# Minibinder variants against ribosome-binding factor A

A phenylalanine flanked by lysines marks one helix of the target, ribosome-binding factor A from Eubacteriales. The site also includes nearby strand and loop residues and an isoleucine-rich C-terminal helix. All structures and binding effects described here are computed predictions, not measurements.

Target sequence: MPYRPKRLAEAIKKEVFDILKNDLRDPRIGFITITNVEVSTDLQHAKIFTSIYGSDQEQKKTMEILQKAQGYIRGEIGRRIRVRYTPEVTFKLDKSIAQGSKIISLIEKVINEEGN

Starting binder: HSEEEIKRELKDLTLDMIEEVMNAANEEELRRATRRYRRKLERALRRYPKYRGYLKYALDFLDDIERGMSPKEALFAFLRALANHQ

Structure prediction before any mutation:
Amino acid sequence: MPYRPKRLAEAIKKEVFDILKNDLRDPRIGFITITNVEVSTDLQHAKIFTSIYGSDQEQKKTMEILQKAQGYIRGEIGRRIRVRYTPEVTFKLDKSIAQGSKIISLIEKVINEEGN
Amino acid sequence: HSEEEIKRELKDLTLDMIEEVMNAANEEELRRATRRYRRKLERALRRYPKYRGYLKYALDFLDDIERGMSPKEALFAFLRALANHQ
């Protein structure tokens, strides 16, 4: 058996990040971070905790897109990770990290000041 | 390229760096990401010395991680440095 829940969670985190960045590429999905993946002991369910950087409205919209894409993302996980059963995936919003709109605006502010 | 294109490149580079560091699944991936982005930031510093002040904050972020600070703590330190710029 190649995976236990922790190892599968690590593999899922890696592949989901790649899927979101390189396959899905929905322009409405802004800057996001996968903060944690929890895999059930029977390996049938994965909770993917995401922090979405943006306004509350952008966070809500991005969560809706991710939730609608859960089947697609599960399918891609199944093609990329060798497991007997590909877990069902559920996206959960993680609000523990600072809001991304502040991050983006601070970066832009300093870059603009340096360019002037 | 235009000044606006350079600013967009530096912003995108920084956001890509934060995204990959924060999404690293383990310490090996974290080390690989920090090495990759250090090289990219050092290249940007050579190409765009006008932006040295900004690029130093981004390099400090990677320095903090390489010294053992968690990605989350390093991110907060980076944001504090940007907020206190000038």
């Amino acid at each position: 058996m190649p995976y236990r829940p922790k190892r599968l969670a690590e593999a899922i985190k890696k592949e989901v990040f790649d899927i979101l960045k390189n396959d899905l590429r929905d322009p409405r999905i802004g800057f996001i971070t996968i903060t944690n993946v929890e895999v059930s002991t029977d390996l049938q369910h994965a909770k993917i905790f995401t922090s979405i950087y943006g306004s509350d409205q952008e966070q809500k919209k991005t969560m809706e897109i991710l939730q609608k894409a859960q089947g697609y993302i599960r399918g891609e996980i199944g093609r990329r990770i060798r497991v007997r059963y590909t877990p069902e995936v559920t996206f959960k919003l993680d609000k523990s990290i600072a809001q991304g709109s502040k991050i983006i605006s601070l970066i832009e502010k300093v870059i603009n000041e340096e360019g002037n | 390229h235009s000044e606006e294109e350079i600013k967009r490149e530096l912003k995108d580079l920084t956001l890509d760096m934060i995204e990959e560091v924060m999404n690293a699944a383990n310490e090996e991936e974290l080390r690989r990401a920090t090495r990759r982005y250090r090289r990219k930031l050092e290249r940007a510093l050579r190409r765009y010395p006008k932006y040295r002040g900004y690029l130093k904050y981004a390099l400090d972020f990677l320095d903090d991680i390489e010294r053992g600070m968690s990605p989350k703590e390093a991110l907060f330190a980076f944001l504090r440095a940007l907020a206190n710029h000038q």

Each variant is made from the baseline, the best design so far, and compared with it. Mutations always refer to the binder.

## 1. Glu3Ser and Leu82Tyr

Binder Glu3 grazes target Gly115, while Leu82 packs against target Leu106, Ile107 and Val110. With Glu3Ser and Leu82Tyr, the modelled complex seems more loosely bound, so the baseline stays. No reliable pose emerges. Tyrosine may be too bulky for this aliphatic patch, but neither mutation is tested alone.

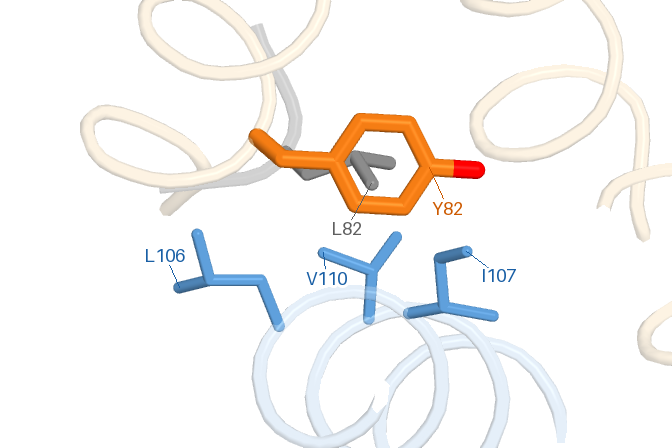
Leu82Tyr beside target Leu106, Ile107 and Val110, with the old side chain gray, the new one orange and target residues blue. Throughout, dashed lines are the polar contacts of just the one model drawn; some don't hold up in repeat predictions, and the text doesn't count them.

## 2. Glu19Val and Lys50Arg

Binder Glu19 touches target Phe31, and Lys50 hydrogen-bonds to the backbone of target Gly115. Under Glu19Val and Lys50Arg, the interface is predicted to become neither stronger nor weaker, and neither is kept. Valine adds contact with target Phe17, whereas arginine loses the hydrogen bond. The changes may offset each other.

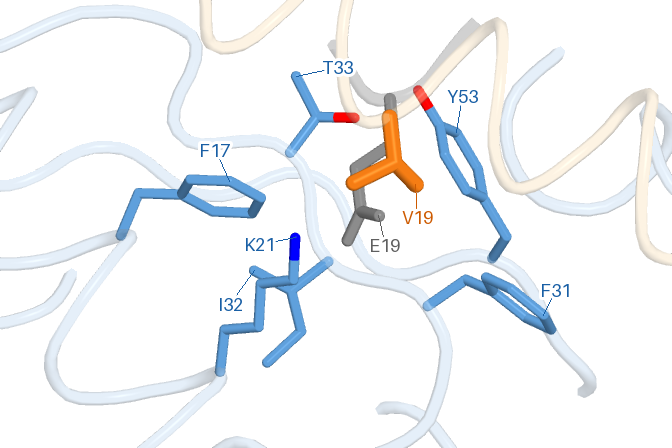
Glu19Val with target Phe17, Lys21 and Phe31.

## 3. Glu3Gln and Asn23Ser

Binder Glu3 lies at the fringe, by target Gly115, and Asn23 rests on target Phe17. Provided Glu3Gln and Asn23Ser are present, the binder's hold is expected to tighten greatly. This becomes the baseline.

Gln3 remains peripheral. Ser23 keeps the Phe17 contact and hydrogen-bonds to the backbone of target Ile34. Binder Glu19 and Glu29 gain salt bridges to target Lys21 and Lys14, respectively. The small serine may let the helix settle against the strand, although the gain belongs to the pair.

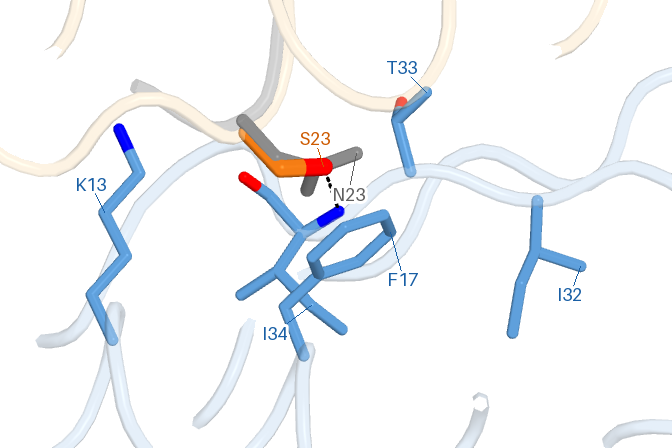
Asn23Ser with target Phe17, Thr33 and Ile34.

## 4. Ala25Gly and Leu75Met

Binder Ala25 packs from a loop against target Lys13 and Lys14, and Leu75 touches target Ile97. The prediction for Ala25Gly with Leu75Met is a probable impairment, and both are dropped. Glycine only brushes the target, methionine shifts to target Ile103, and binder Glu29 loses its salt bridge. Removing the alanine methyl may loosen the loop, though methionine could also contribute.

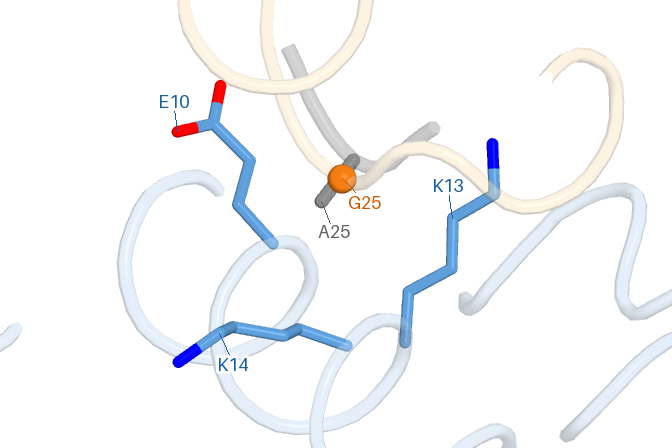
Ala25Gly with target Glu10, Lys13 and Lys14.

## 5. Lys72Asn

Binder Lys72 hydrogen-bonds to target Ser96 and packs against it and Ile97. For Lys72Asn, predicted binding is much lower, so lysine stays. Asparagine makes only glancing contact with Ile97, and binder Phe78 leaves target Ile107. The shorter side chain probably cannot span the gap to this target loop.

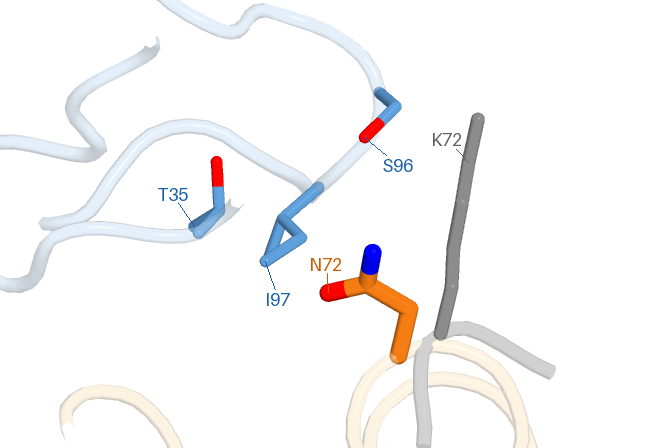
Lys72Asn with target Thr35, Ser96 and Ile97.

## 6. Thr14Phe and Leu82Met

Binder Thr14 and Leu82 both touch target Ile107, with Leu82 also covering Leu106 and Val110. The computed verdict on Thr14Phe with Leu82Met is a severely impaired binder, which is discarded. The model finds no dependable placement. Both replacements are hydrophobic, so shape may be the difficulty, perhaps through crowding around Ile107.

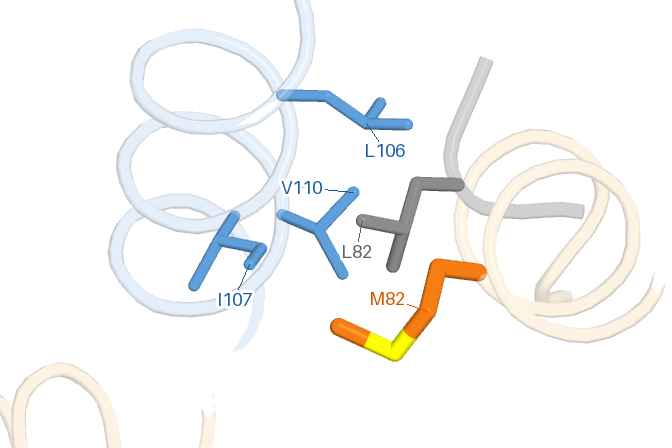
Leu82Met with target Leu106, Ile107 and Val110.

## 7. Tyr51Phe and Tyr54Ile

Binder Tyr51 lies against target Ile111, Glu114 and Gly115. Tyr54 packs on target Ile107, Val110 and Ile111, and its backbone hydrogen-bonds to Glu114. With Tyr51Phe and Tyr54Ile, the modelled complex seems just as tightly bound, and the baseline is unchanged. Phe51 preserves its contacts, and Ile54 gives up Ile107, which binder Leu15 now touches. Neither hydroxyl appears essential.

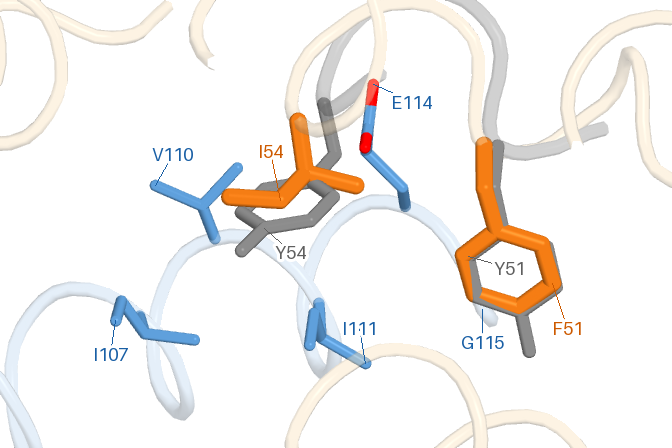
Tyr51Phe and Tyr54Ile with target Ile107, Val110, Ile111, Glu114 and Gly115.

## 8. Tyr54His and Leu82Glu

Binder Tyr54 and Leu82 share the patch around target Ile107 and Val110. Under Tyr54His and Leu82Glu, the interface is predicted to become far weaker, and the pair is rejected. The pose is too uncertain to assign contacts. Burying a polar ring and a carboxylate against aliphatic side chains is probably costly, though their effects cannot be separated.

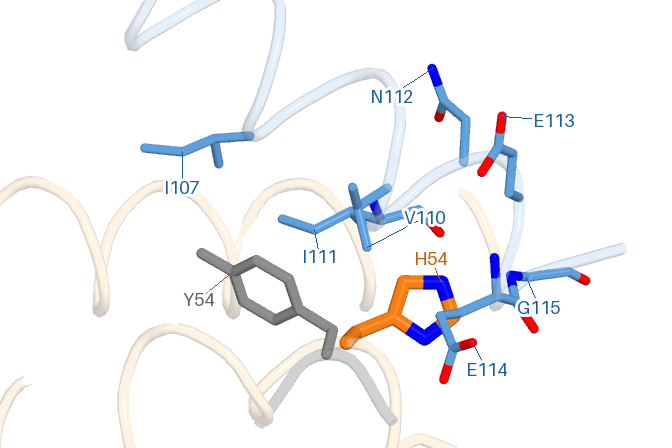
Tyr54His, laid onto the baseline pose, with target Ile107, Val110, Ile111 and Glu114.

## 9. Tyr57Val

Binder Tyr57 touches target Val110. Provided Tyr57Val is present, the binder's grip is expected to hold, and the mutation is not adopted. Valine makes no persistent target contact, while binder Tyr54 and His85 gain packing against target Glu114. The ring seems dispensable, perhaps because other residues also cover Val110.

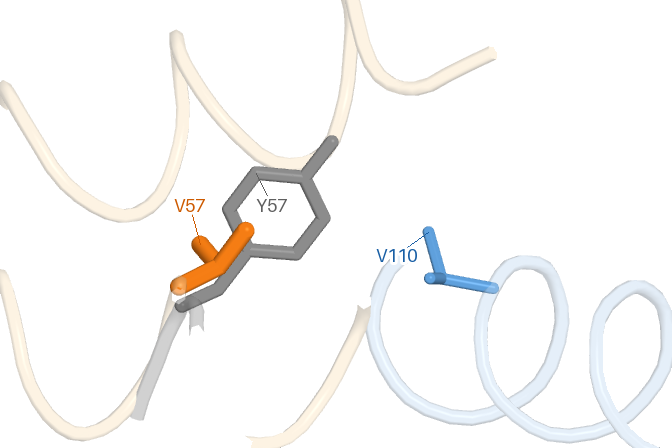
Tyr57Val with target Val110.

## 10. Ala24Glu

Binder Ala24 hydrogen-bonds through its backbone to target Lys13. Ala24Glu is computed to be a probable impairment, and a large one, so alanine stays. The backbone bond survives, but glutamate gains no salt bridge. Binder Ala25 loses contact with target Lys14, and Lys72 no longer packs on target Ser96. The loop may shift, but these contacts do not fully explain the loss.

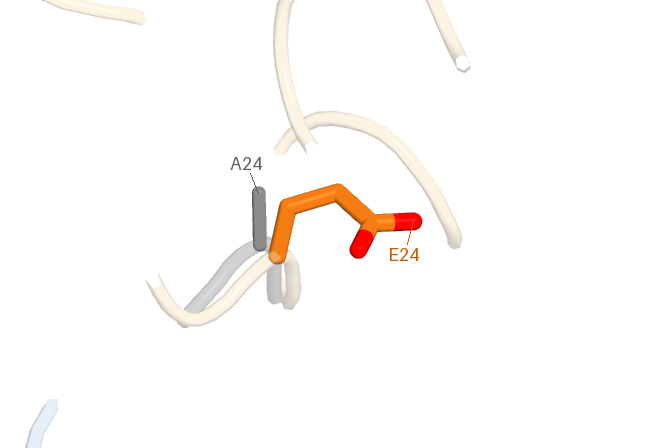
Ala24Glu, with no target residue close enough to be drawn.

## 11. Leu79Lys

Binder Leu79 packs against target Gln99 and Ile103. For Leu79Lys, predicted binding is steady, and leucine is retained. Lysine touches target Ile103 and Leu106, although some contacts elsewhere lapse. Its methylene chain can plausibly substitute for leucine while the charged tip stays in solvent.

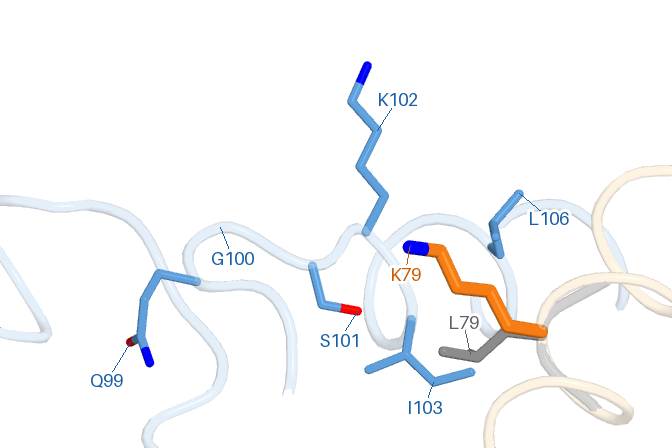
Leu79Lys with target Gln99, Ile103 and Leu106.

## 12. Lys7Leu and Lys11Asn

Binder Lys7 packs on target Ile111 and hydrogen-bonds to Asn112. Lys11 touches target Ile107 and forms a salt bridge with Glu108. Modelling judges the Lys7Leu and Lys11Asn variant a greatly impaired binder, and it is set aside. No credible pose results. Removing both positive charges near Glu108 may be responsible, but the share of each is unknown.

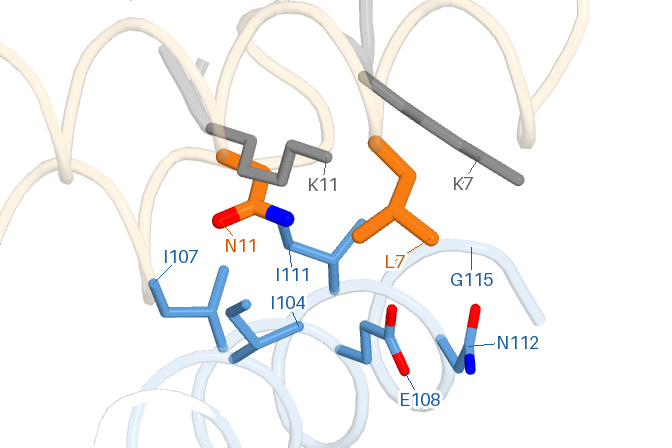
Lys7Leu and Lys11Asn with target Ile107, Glu108, Ile111 and Asn112.

## 13. Glu19Ile

Binder Glu19 now packs on target Phe17 and Phe31 and pairs with Lys21. With Glu19Ile, the modelled complex seems more loosely bound, so the baseline stands. Isoleucine keeps both aromatic contacts and adds target Thr33, but the Lys21 salt bridge goes, as does that of binder Glu29. Extra packing apparently cannot replace the polar interaction. The earlier valine variant was compared with a baseline lacking these bridges.

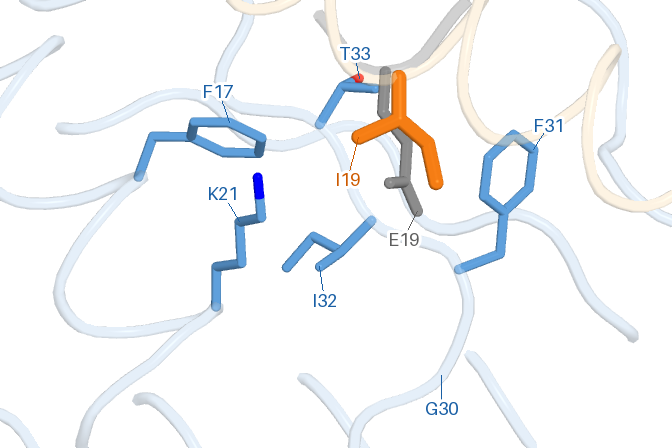
Glu19Ile with target Phe17, Lys21, Phe31 and Thr33.

## 14. Glu19Gln

Binder Glu19 again starts against target Phe17 and Phe31, with its salt bridge to Lys21. Under Glu19Gln, the interface is predicted to become stronger, giving a new baseline. Glutamine keeps the aromatic contacts, touches target Thr33 and hydrogen-bonds to the backbone of target Ile32. Its amide can donate a hydrogen bond, unlike a carboxylate or isoleucine, which probably outweighs the lost salt bridge.

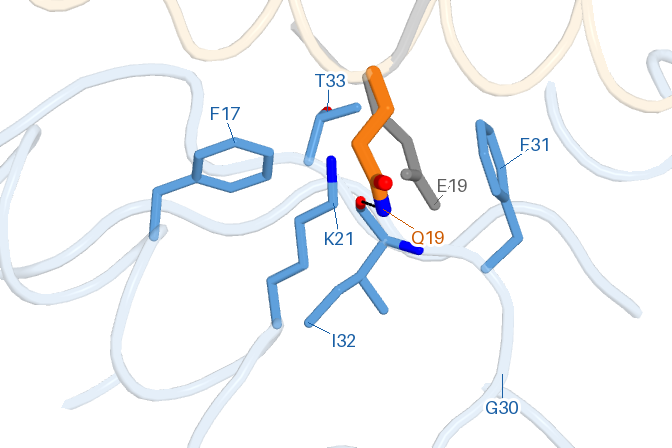
Glu19Gln with target Phe17, Phe31, Ile32 and Thr33.

## 15. Glu20Tyr and Tyr54Ile

Binder Glu20 touches target Phe17 and forms a salt bridge with Lys21, while Tyr54 covers target Ile107, Val110 and Ile111. Provided Glu20Tyr and Tyr54Ile are present, the hold is expected to tighten, and both enter the baseline.

Tyr20 packs against Phe17 and Lys21, and that lysine gains a salt bridge from binder Asp16 and a hydrogen bond from Gln19. Ile54 again cedes Ile107 to binder Leu15. Because Tyr54Ile appeared in a neutral pair earlier, the new ring is the likelier contributor, though it is not tested alone.

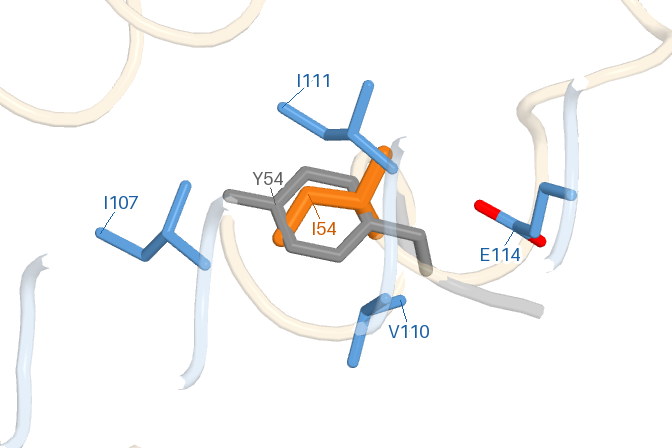
Tyr54Ile with target Ile107, Val110, Ile111 and Glu114.

## 16. Lys7Phe and Tyr51Arg

Binder Lys7 contacts target Ile111 and Asn112, and Tyr51 lies against target Ile111, Glu114 and Gly115. Lys7Phe with Tyr51Arg is a probable wash in the predictions and is not carried forward. Phe7 packs on target Glu108, Ile111 and Asn112, and Arg51 hydrogen-bonds to the Ile111 backbone. These gains may balance the loss of hydrogen bonds to target Asn112 and Gly115.

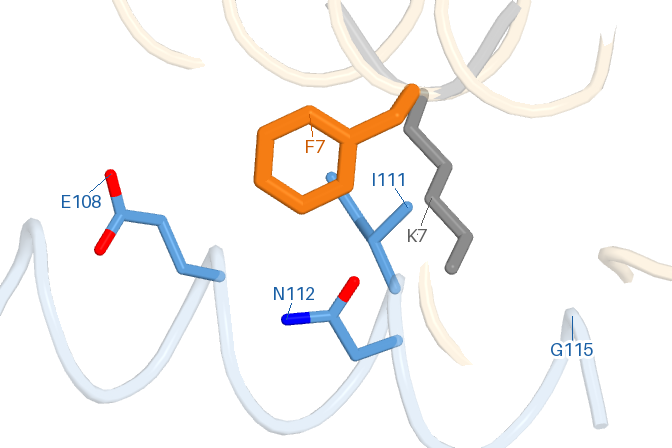
Lys7Phe with target Glu108, Ile111 and Asn112.

## 17. Gln19Asn and Lys50Leu

Binder Gln19 hydrogen-bonds to target Lys21 and the Ile32 backbone, and Lys50 to the backbone of target Gly115. For Gln19Asn with Lys50Leu, predicted binding is far lower, and the baseline stays. Asn19 still touches target Phe17 and Phe31, but the hydrogen bonds at both positions vanish. Asparagine is probably too short, and leucine has no side-chain donor. Either could drive the loss.

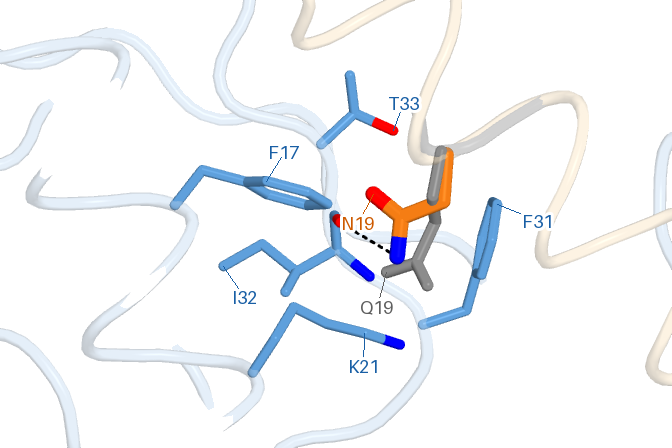
Gln19Asn with target Phe17, Lys21, Phe31 and Ile32.

## What the predictions favor

The best design carries Glu3Gln, Glu19Gln, Glu20Tyr, Asn23Ser and Tyr54Ile. It is predicted to bind far better than the start, with a confidently modelled interface.

Final binder: HSQEEIKRELKDLTLDMIQYVMSAANEEELRRATRRYRRKLERALRRYPKYRGILKYALDFLDDIERGMSPKEALFAFLRALANHQ

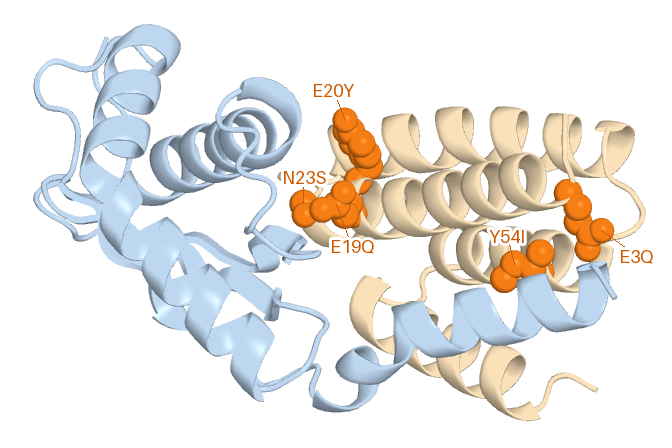
The final complex, with the target pale blue, the binder pale orange and side chains that differ from the start as orange spheres.

Around target Phe17 and Phe31, the predictions favor packing combined with hydrogen bonds to the strand backbone. Glutamine at binder position 19 and serine at 23 supply both, with tyrosine at 20 covering target Phe17 and Lys21. The adjoining binder loop fares best with its alanines at 24 and 25.

Along target Ile103, Leu106, Ile107, Val110 and Ile111, they favor closely fitted nonpolar contacts from binder Thr14, Leu15, Leu82 and isoleucine or tyrosine at 54. Every variant replacing Leu82 fares worse, though each carries a second mutation. Long lysines at binder positions 11, 50 and 72 reach target Glu108, Gly115 and Ser96, respectively. Binder positions 7, 51, 57 and 79 appear more tolerant.

The predictions argue against shortening the side chains that make these long polar contacts, putting isoleucine at 19 or glutamate at 24, and adding bulk or charge to the patch around target Ile107.